Tuning an antibody interface against a Streptomyces PRC-barrel protein

A glutamate on one strand of the target, a PRC-barrel domain containing protein from Streptomyces, formed the only salt bridge with the starting antibody Fv. All structures and binding effects described here were calculated, and only experiments could confirm them.

Target sequence: MITAEDIGCQVEDQEGRVGILRAVIRDYEDPAEAPGERRKRPTAFLRAEGGGTEWLVPPEHVRRAP

Starting Fv: VH: QVQLVQSGAEVKKPGSSVKVSCKASGGSSRTNRFSWVRQAPGQGLEWMGWINIKLGTTNYAQKFQGRVIITADESSNTAYMELNSLKSEDTAVYYCAKPVIDSSSGGSGGGLPSIYIWGQGTMVTVSS VL: DIVLTQTPLSLPVSLGDQASISCRSSQSLLDSYGKNNLHWYLQKPGQSPKLLIYKASNRFSGVPDRFSGSGSGTDFTLKISRVEAEDLGVYFCSQTSFDFTMTFGAGTKLELK

In silico complex, binder last:
Amino acid sequence: MITAEDIGCQVEDQEGRVGILRAVIRDYEDPAEAPGERRKRPTAFLRAEGGGTEWLVPPEHVRRAP
Amino acid sequence: QVQLVQSGAEVKKPGSSVKVSCKASGGSSRTNRFSWVRQAPGQGLEWMGWINIKLGTTNYAQKFQGRVIITADESSNTAYMELNSLKSEDTAVYYCAKPVIDSSSGGSGGGLPSIYIWGQGTMVTVSS
Amino acid sequence: DIVLTQTPLSLPVSLGDQASISCRSSQSLLDSYGKNNLHWYLQKPGQSPKLLIYKASNRFSGVPDRFSGSGSGTDFTLKISRVEAEDLGVYFCSQTSFDFTMTFGAGTKLELK
């Protein structure tokens, strides 16, 4: 459902968190994970309007807000 | 720590409506979803729908489409569930539930909510 | 729509027994992060459901280690290694992934023989 056309749009994740879709990276490896647990995986980058910390979720668990 | 407090028990006649409230207080959470789940005596849990209080959007279970109205007041962090055209089979405990973020479940931003907190429940009895 | 099918619906036990409860999903609950989005709750009479296991295998805080969860994809199991009186009640599996809904299994009543 989420595509590159949705970057910059308001989105909702499975927790009902609302943010702006900043990026979708197909093979992201998160450096914050422990070295033995790091893997490349599709990742959506969300940020609250007005700034703040980004949070990362699977793209399949994000949908565009109406 | 977030807590959900629901309005008190109600006794209703068939054909009437009921509106149950659920107020979230305490803690900090960026989750905006309130879900409503009911449980008839001796029965399982039945999801009715949810609202995203920041967006005002709703999603209703097919069984309740047309009879349930879920609303919210974002400023008071309160959700409401109204069920219309009540029948005796609508006698149940009505719960609100809200997801919280489990920071222990994965790396940066990777986890989905796996944890719901639940209100105390509101008994609605429909009897003639 | 995702359907969760629990078996058995009733599980009579003696205290000290091992108990095993199955939950099968109509579609995979494994996400692209390798997490199985299946959760287990216990509900005692007159109480709201309480979380036991999240994401298939993780015990929630305060849950005794006699509870364990396993499985992946579509098939999941909750085990109690030694049933105690406080473990009696109804066990539900649940998911909230992929379809932006909540789904519950029908429940398994753990009760004394």

Residues were numbered sequentially along each chain, and antibody residues are marked heavy or light. The heavy chain covered the stretch from target Glu12, that glutamate, to Val18, while light CDR1 lay near target Arg41 and Pro58. Each design was compared with the baseline, the best design up to that point.

The first design carried heavy p.Ser108Arg in CDR3, where serine grazed target Asp30, Ala32 and Leu56. Predicted binding was essentially unchanged, and the baseline stayed. Arginine hydrogen-bonded to target Tyr28 and touched Leu56, but heavy Gly109 lost its backbone bond to Leu56, perhaps cancelling the gain.

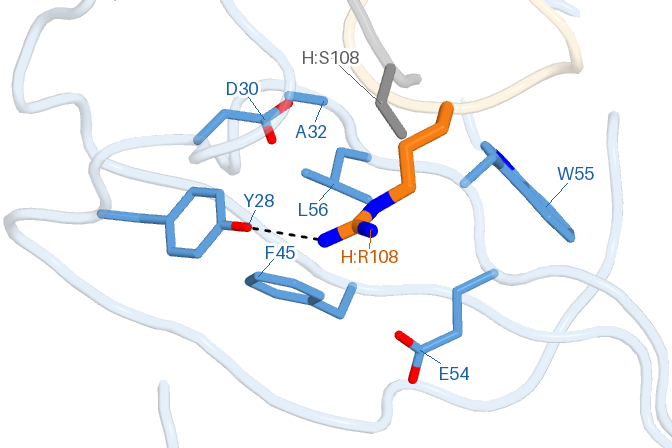
Heavy p.Ser108Arg near target Tyr28, Asp30 and Leu56, with the old side chain gray, the new one orange and target residues blue. These views use one predicted model apiece and draw its polar contacts as dashes; only those that persist from model to model count as bonds in the text.

In heavy CDR1, p.Thr31Val replaced a threonine resting against target Glu15. The change was predicted to stabilize the complex and entered the baseline. Valine kept that contact, while neighboring heavy Asn32 switched its backbone-to-backbone hydrogen bond from target Gly16 to Glu15. Exchanging a hydroxyl for a methyl group may have helped the loop settle.

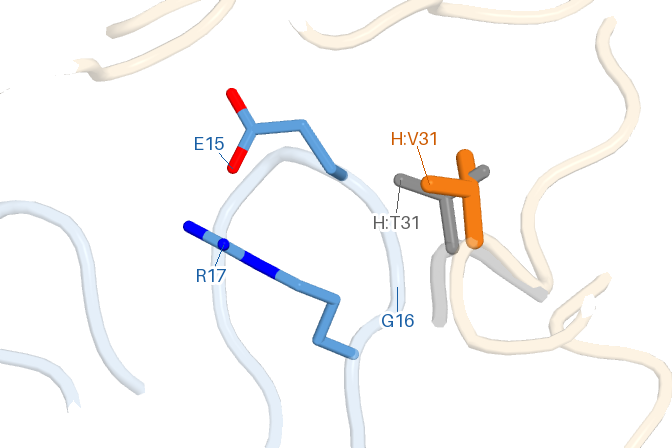
Heavy p.Thr31Val beside target Glu15, Gly16 and Arg17.

Next came heavy p.Asn32Lys, at the asparagine that bonded to the backbone of target Glu15 and Gly16. This design was a poorer predicted binder and was discarded. Lysine retained only a backbone bond to Gly16, and heavy Val31 left Glu15. The short amide probably suited this close approach better than a long, charged chain.

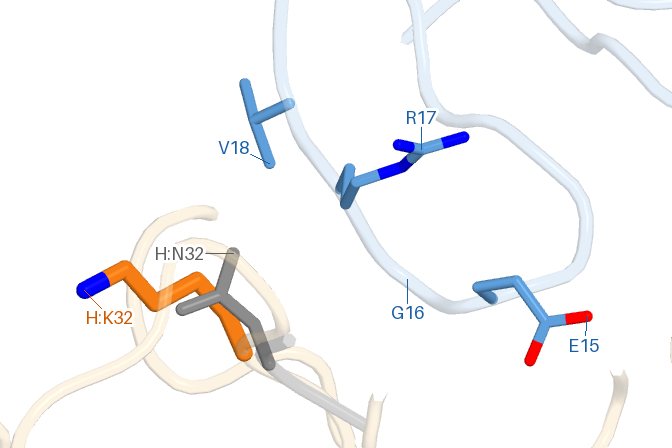
Heavy p.Asn32Lys with target Glu15 through Val18.

Heavy p.Ile101Gln altered a CDR3 residue lying against target Arg17. The prediction hardly moved, so isoleucine remained. Glutamine touched target Glu15 instead, apparently an even trade.

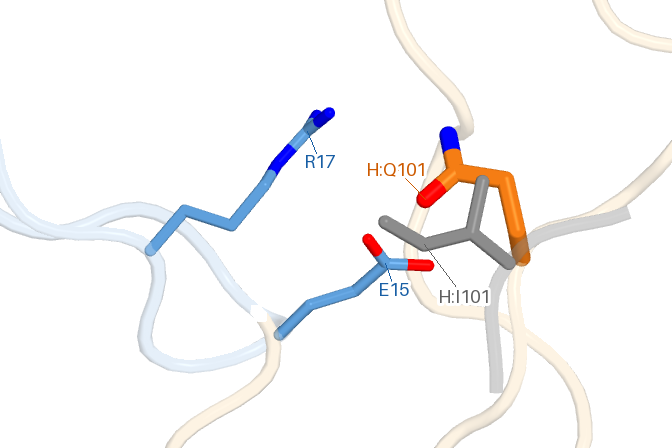
Heavy p.Ile101Gln near target Glu15 and Arg17.

In light CDR1, p.Tyr33Trp changed a tyrosine that touched target Arg41 and Pro58 and hydrogen-bonded to Arg41 and Thr43. A better predicted binder resulted and became the baseline. Tryptophan contacted target Arg41, Thr43, Leu56, Val57 and Pro58 and bonded to the backbone of Pro42. Its larger ring system likely covered this partly hydrophobic patch more fully while still supplying a hydrogen-bond donor.

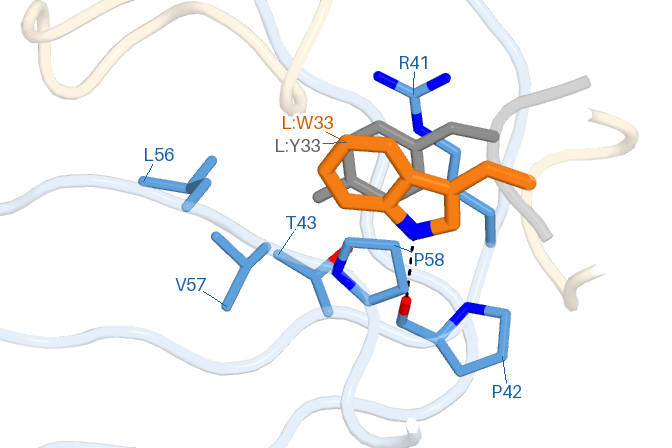
Light p.Tyr33Trp among target Arg41, Pro42, Thr43, Leu56 and Pro58.

Light p.Trp33Ile then put a branched aliphatic residue in place of the tryptophan spanning that patch. It was predicted to destabilize the complex greatly, and tryptophan was retained. Isoleucine reached only target Arg41 and Pro58 and made no hydrogen bond. Hydrophobicity alone seemed insufficient without a broad ring and a polar group.

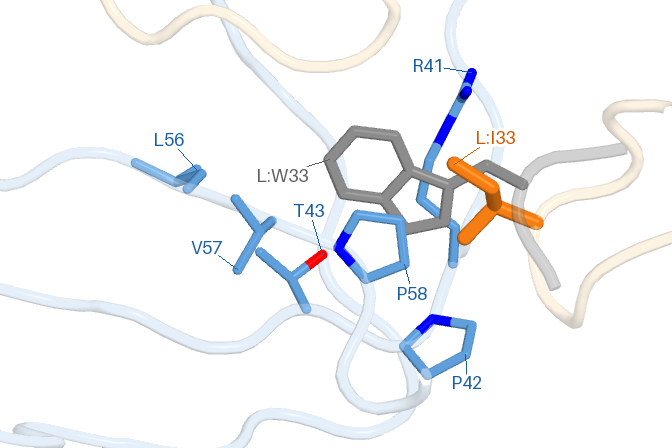
Light p.Trp33Ile facing target Arg41, Thr43, Leu56 and Pro58.

Heavy p.Lys54His modified a CDR2 contact with target Val18. Predicted stability stayed about level, leaving the baseline intact. Histidine touched the same valine, suggesting that lysine's charge mattered little.

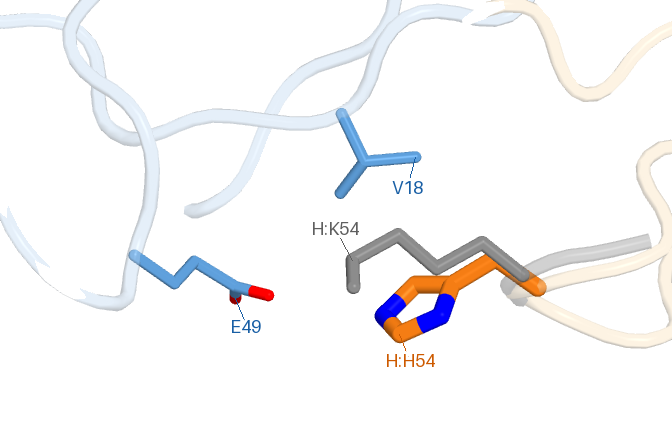
Heavy p.Lys54His near target Val18 and Glu49.

The adjacent change, heavy p.Leu55Tyr, replaced a leucine nestled against target Glu12, Val18 and Ala65. The complex was predicted to be less stable, so leucine stayed. Tyrosine kept Val18 and hydrogen-bonded to target Gln10, but lost Glu12 and Ala65, while heavy Val31 and Asn32 also shed contacts. The bulkier ring may have disturbed the seating of the neighboring loop.

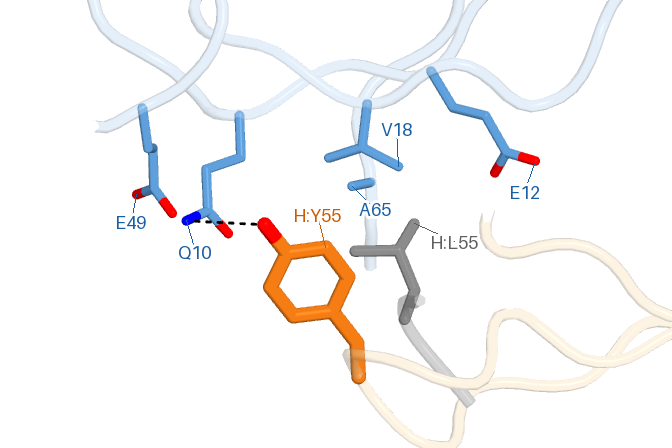
Heavy p.Leu55Tyr among target Gln10, Glu12, Val18 and Ala65.

Heavy p.Gly106His added a side chain at a CDR3 position with no persistent target contact. It made no appreciable difference to predicted binding and was not adopted. Histidine likewise found no lasting partner.

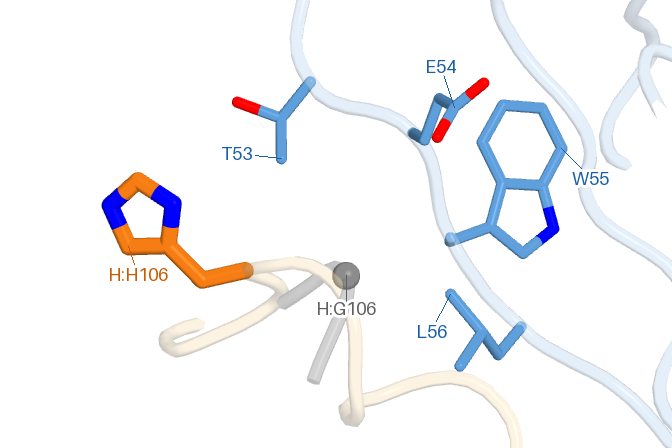
Heavy p.Gly106His with target Thr53 through Leu56.

In light CDR3, p.Thr96Ile changed a threonine that only brushed target Gln14. Predicted binding improved, and the baseline took up the change. Isoleucine lay against Gln14, and light Phe100 gained contact with target Glu12, although a few contacts elsewhere lapsed. The larger nonpolar side chain probably filled a gap beside the glutamine.

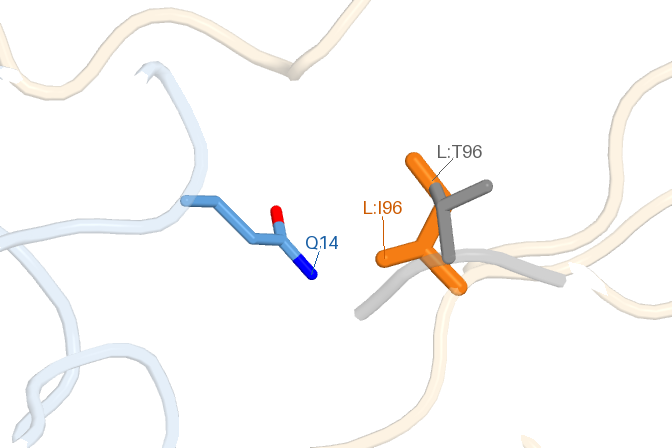
Light p.Thr96Ile beside target Gln14.

Heavy p.Gly109Pro restricted the CDR3 backbone where glycine skimmed target Glu54 and Trp55. The design was a comparable predicted binder, so glycine remained. Proline made only glancing contact with target Trp55 and Leu56, and its rigidity appeared to offer little.

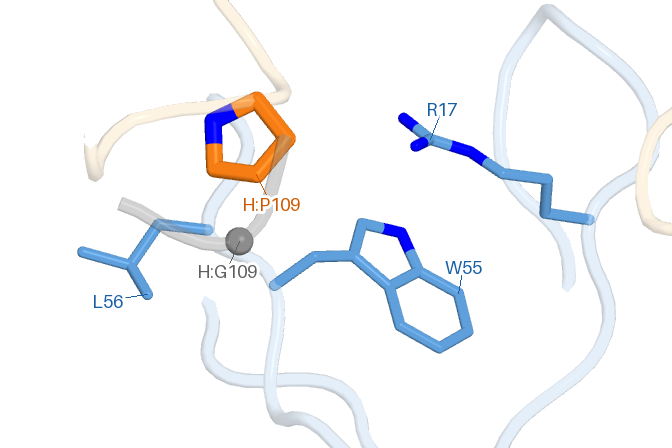
Heavy p.Gly109Pro near target Arg17, Trp55 and Leu56, with the old binder laid onto the new pose.

Heavy p.Pro99Thr removed a CDR3 proline that leaned on target Glu15. This was predicted to destabilize the complex and was set aside. Threonine scarcely reached Glu15, and heavy Arg30 lost target Arg17 and Trp55, despite new contacts from heavy CDR2. Proline may have held the loop in a shape that supported the surrounding fit.

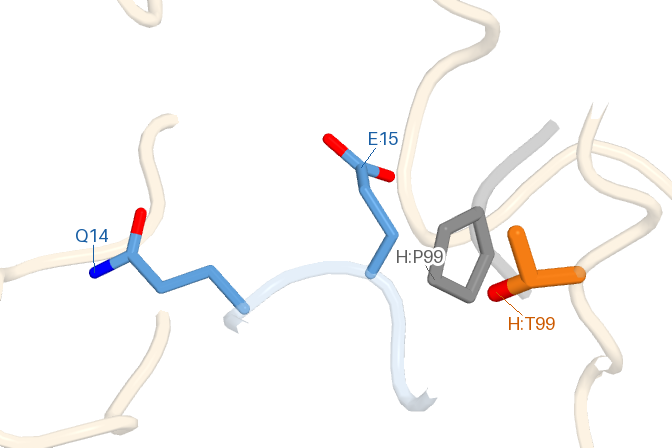
Heavy p.Pro99Thr beside target Gln14 and Glu15.

Heavy p.Arg30Phe replaced a CDR1 arginine that touched target Trp55 and the similarly charged Arg17. The predicted effect was negligible, and the baseline stood. Phenylalanine kept only the Arg17 contact, so relief of charge repulsion may have been offset by losing Trp55.

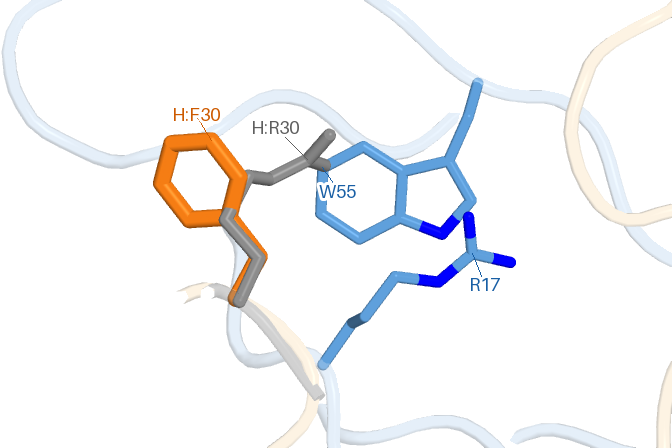
Heavy p.Arg30Phe near target Arg17 and Trp55.

Heavy p.Ser108Tyr revisited the serine, now loosely touching target Asp30, Glu54, Trp55 and Leu56. Predicted binding was about the same, and serine was kept. Tyrosine rested on Glu54 and Leu56, but as with arginine, added contact here brought no clear benefit.

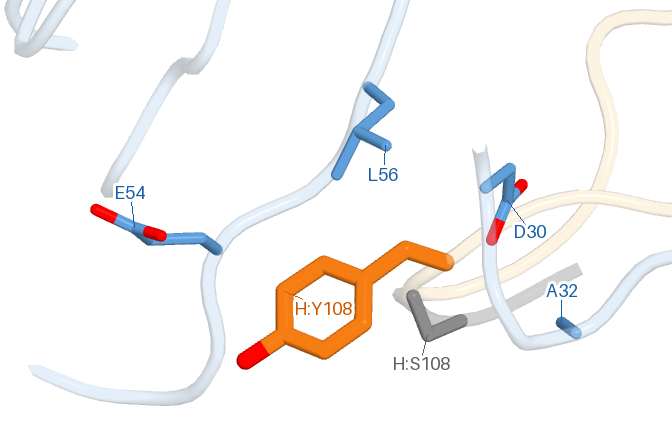
Heavy p.Ser108Tyr near target Asp30, Ala32, Glu54 and Leu56.

Heavy p.Arg33Leu changed the CDR1 arginine that formed the salt bridge with target Glu12, bonded to the backbone of Asp13, Gln14 and Glu15, and touched Gly16. The design was a much poorer predicted binder and was rejected. The complex could not be modelled reliably, so no new contacts could be assigned. Leucine lacks both the charge and the side-chain hydrogen-bond donors that presumably anchored this region.

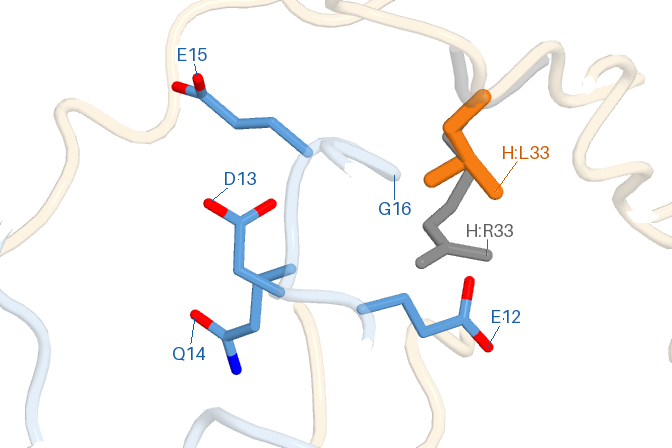
Heavy p.Arg33Leu with target Glu12 through Gly16.

The best design therefore combined heavy p.Thr31Val, light p.Tyr33Trp and light p.Thr96Ile. It was a far better predicted binder than the starting Fv, with a confidently modelled interface.

Final Fv: VH: QVQLVQSGAEVKKPGSSVKVSCKASGGSSRVNRFSWVRQAPGQGLEWMGWINIKLGTTNYAQKFQGRVIITADESSNTAYMELNSLKSEDTAVYYCAKPVIDSSSGGSGGGLPSIYIWGQGTMVTVSS VL: DIVLTQTPLSLPVSLGDQASISCRSSQSLLDSWGKNNLHWYLQKPGQSPKLLIYKASNRFSGVPDRFSGSGSGTDFTLKISRVEAEDLGVYFCSQISFDFTMTFGAGTKLELK

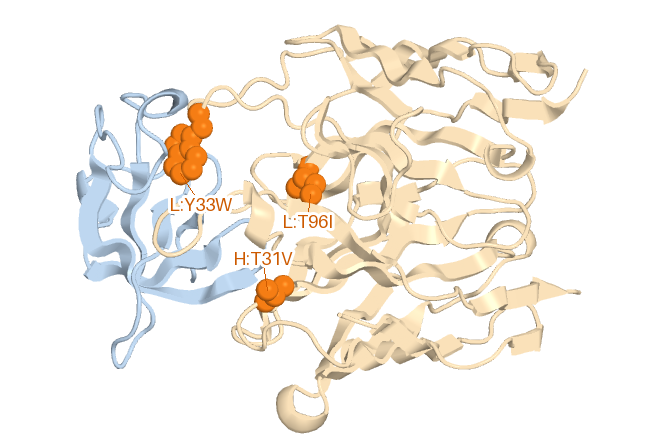
The whole final complex, with the target pale blue, the binder pale orange and side chains differing from the start as orange spheres.

For this target, the predictions favored two main anchors: heavy Arg33, pairing with target Glu12 and the adjoining backbone, and light Trp33, covering the patch from target Arg41 to Pro58. Around them, they favored modest nonpolar side chains, with heavy Val31 and Pro99 against target Glu15, heavy Leu55 against Val18 and Ala65, and light Ile96 against Gln14. A short amide at heavy 32 suited the target backbone at Gly16. The predictions argued most strongly against aliphatic replacements for either anchor, and also against lysine at heavy 32, tyrosine at heavy 55 and threonine at heavy 99. Heavy positions 30, 54, 101, 106, 108 and 109 tolerated the changes tested without offering a predicted gain.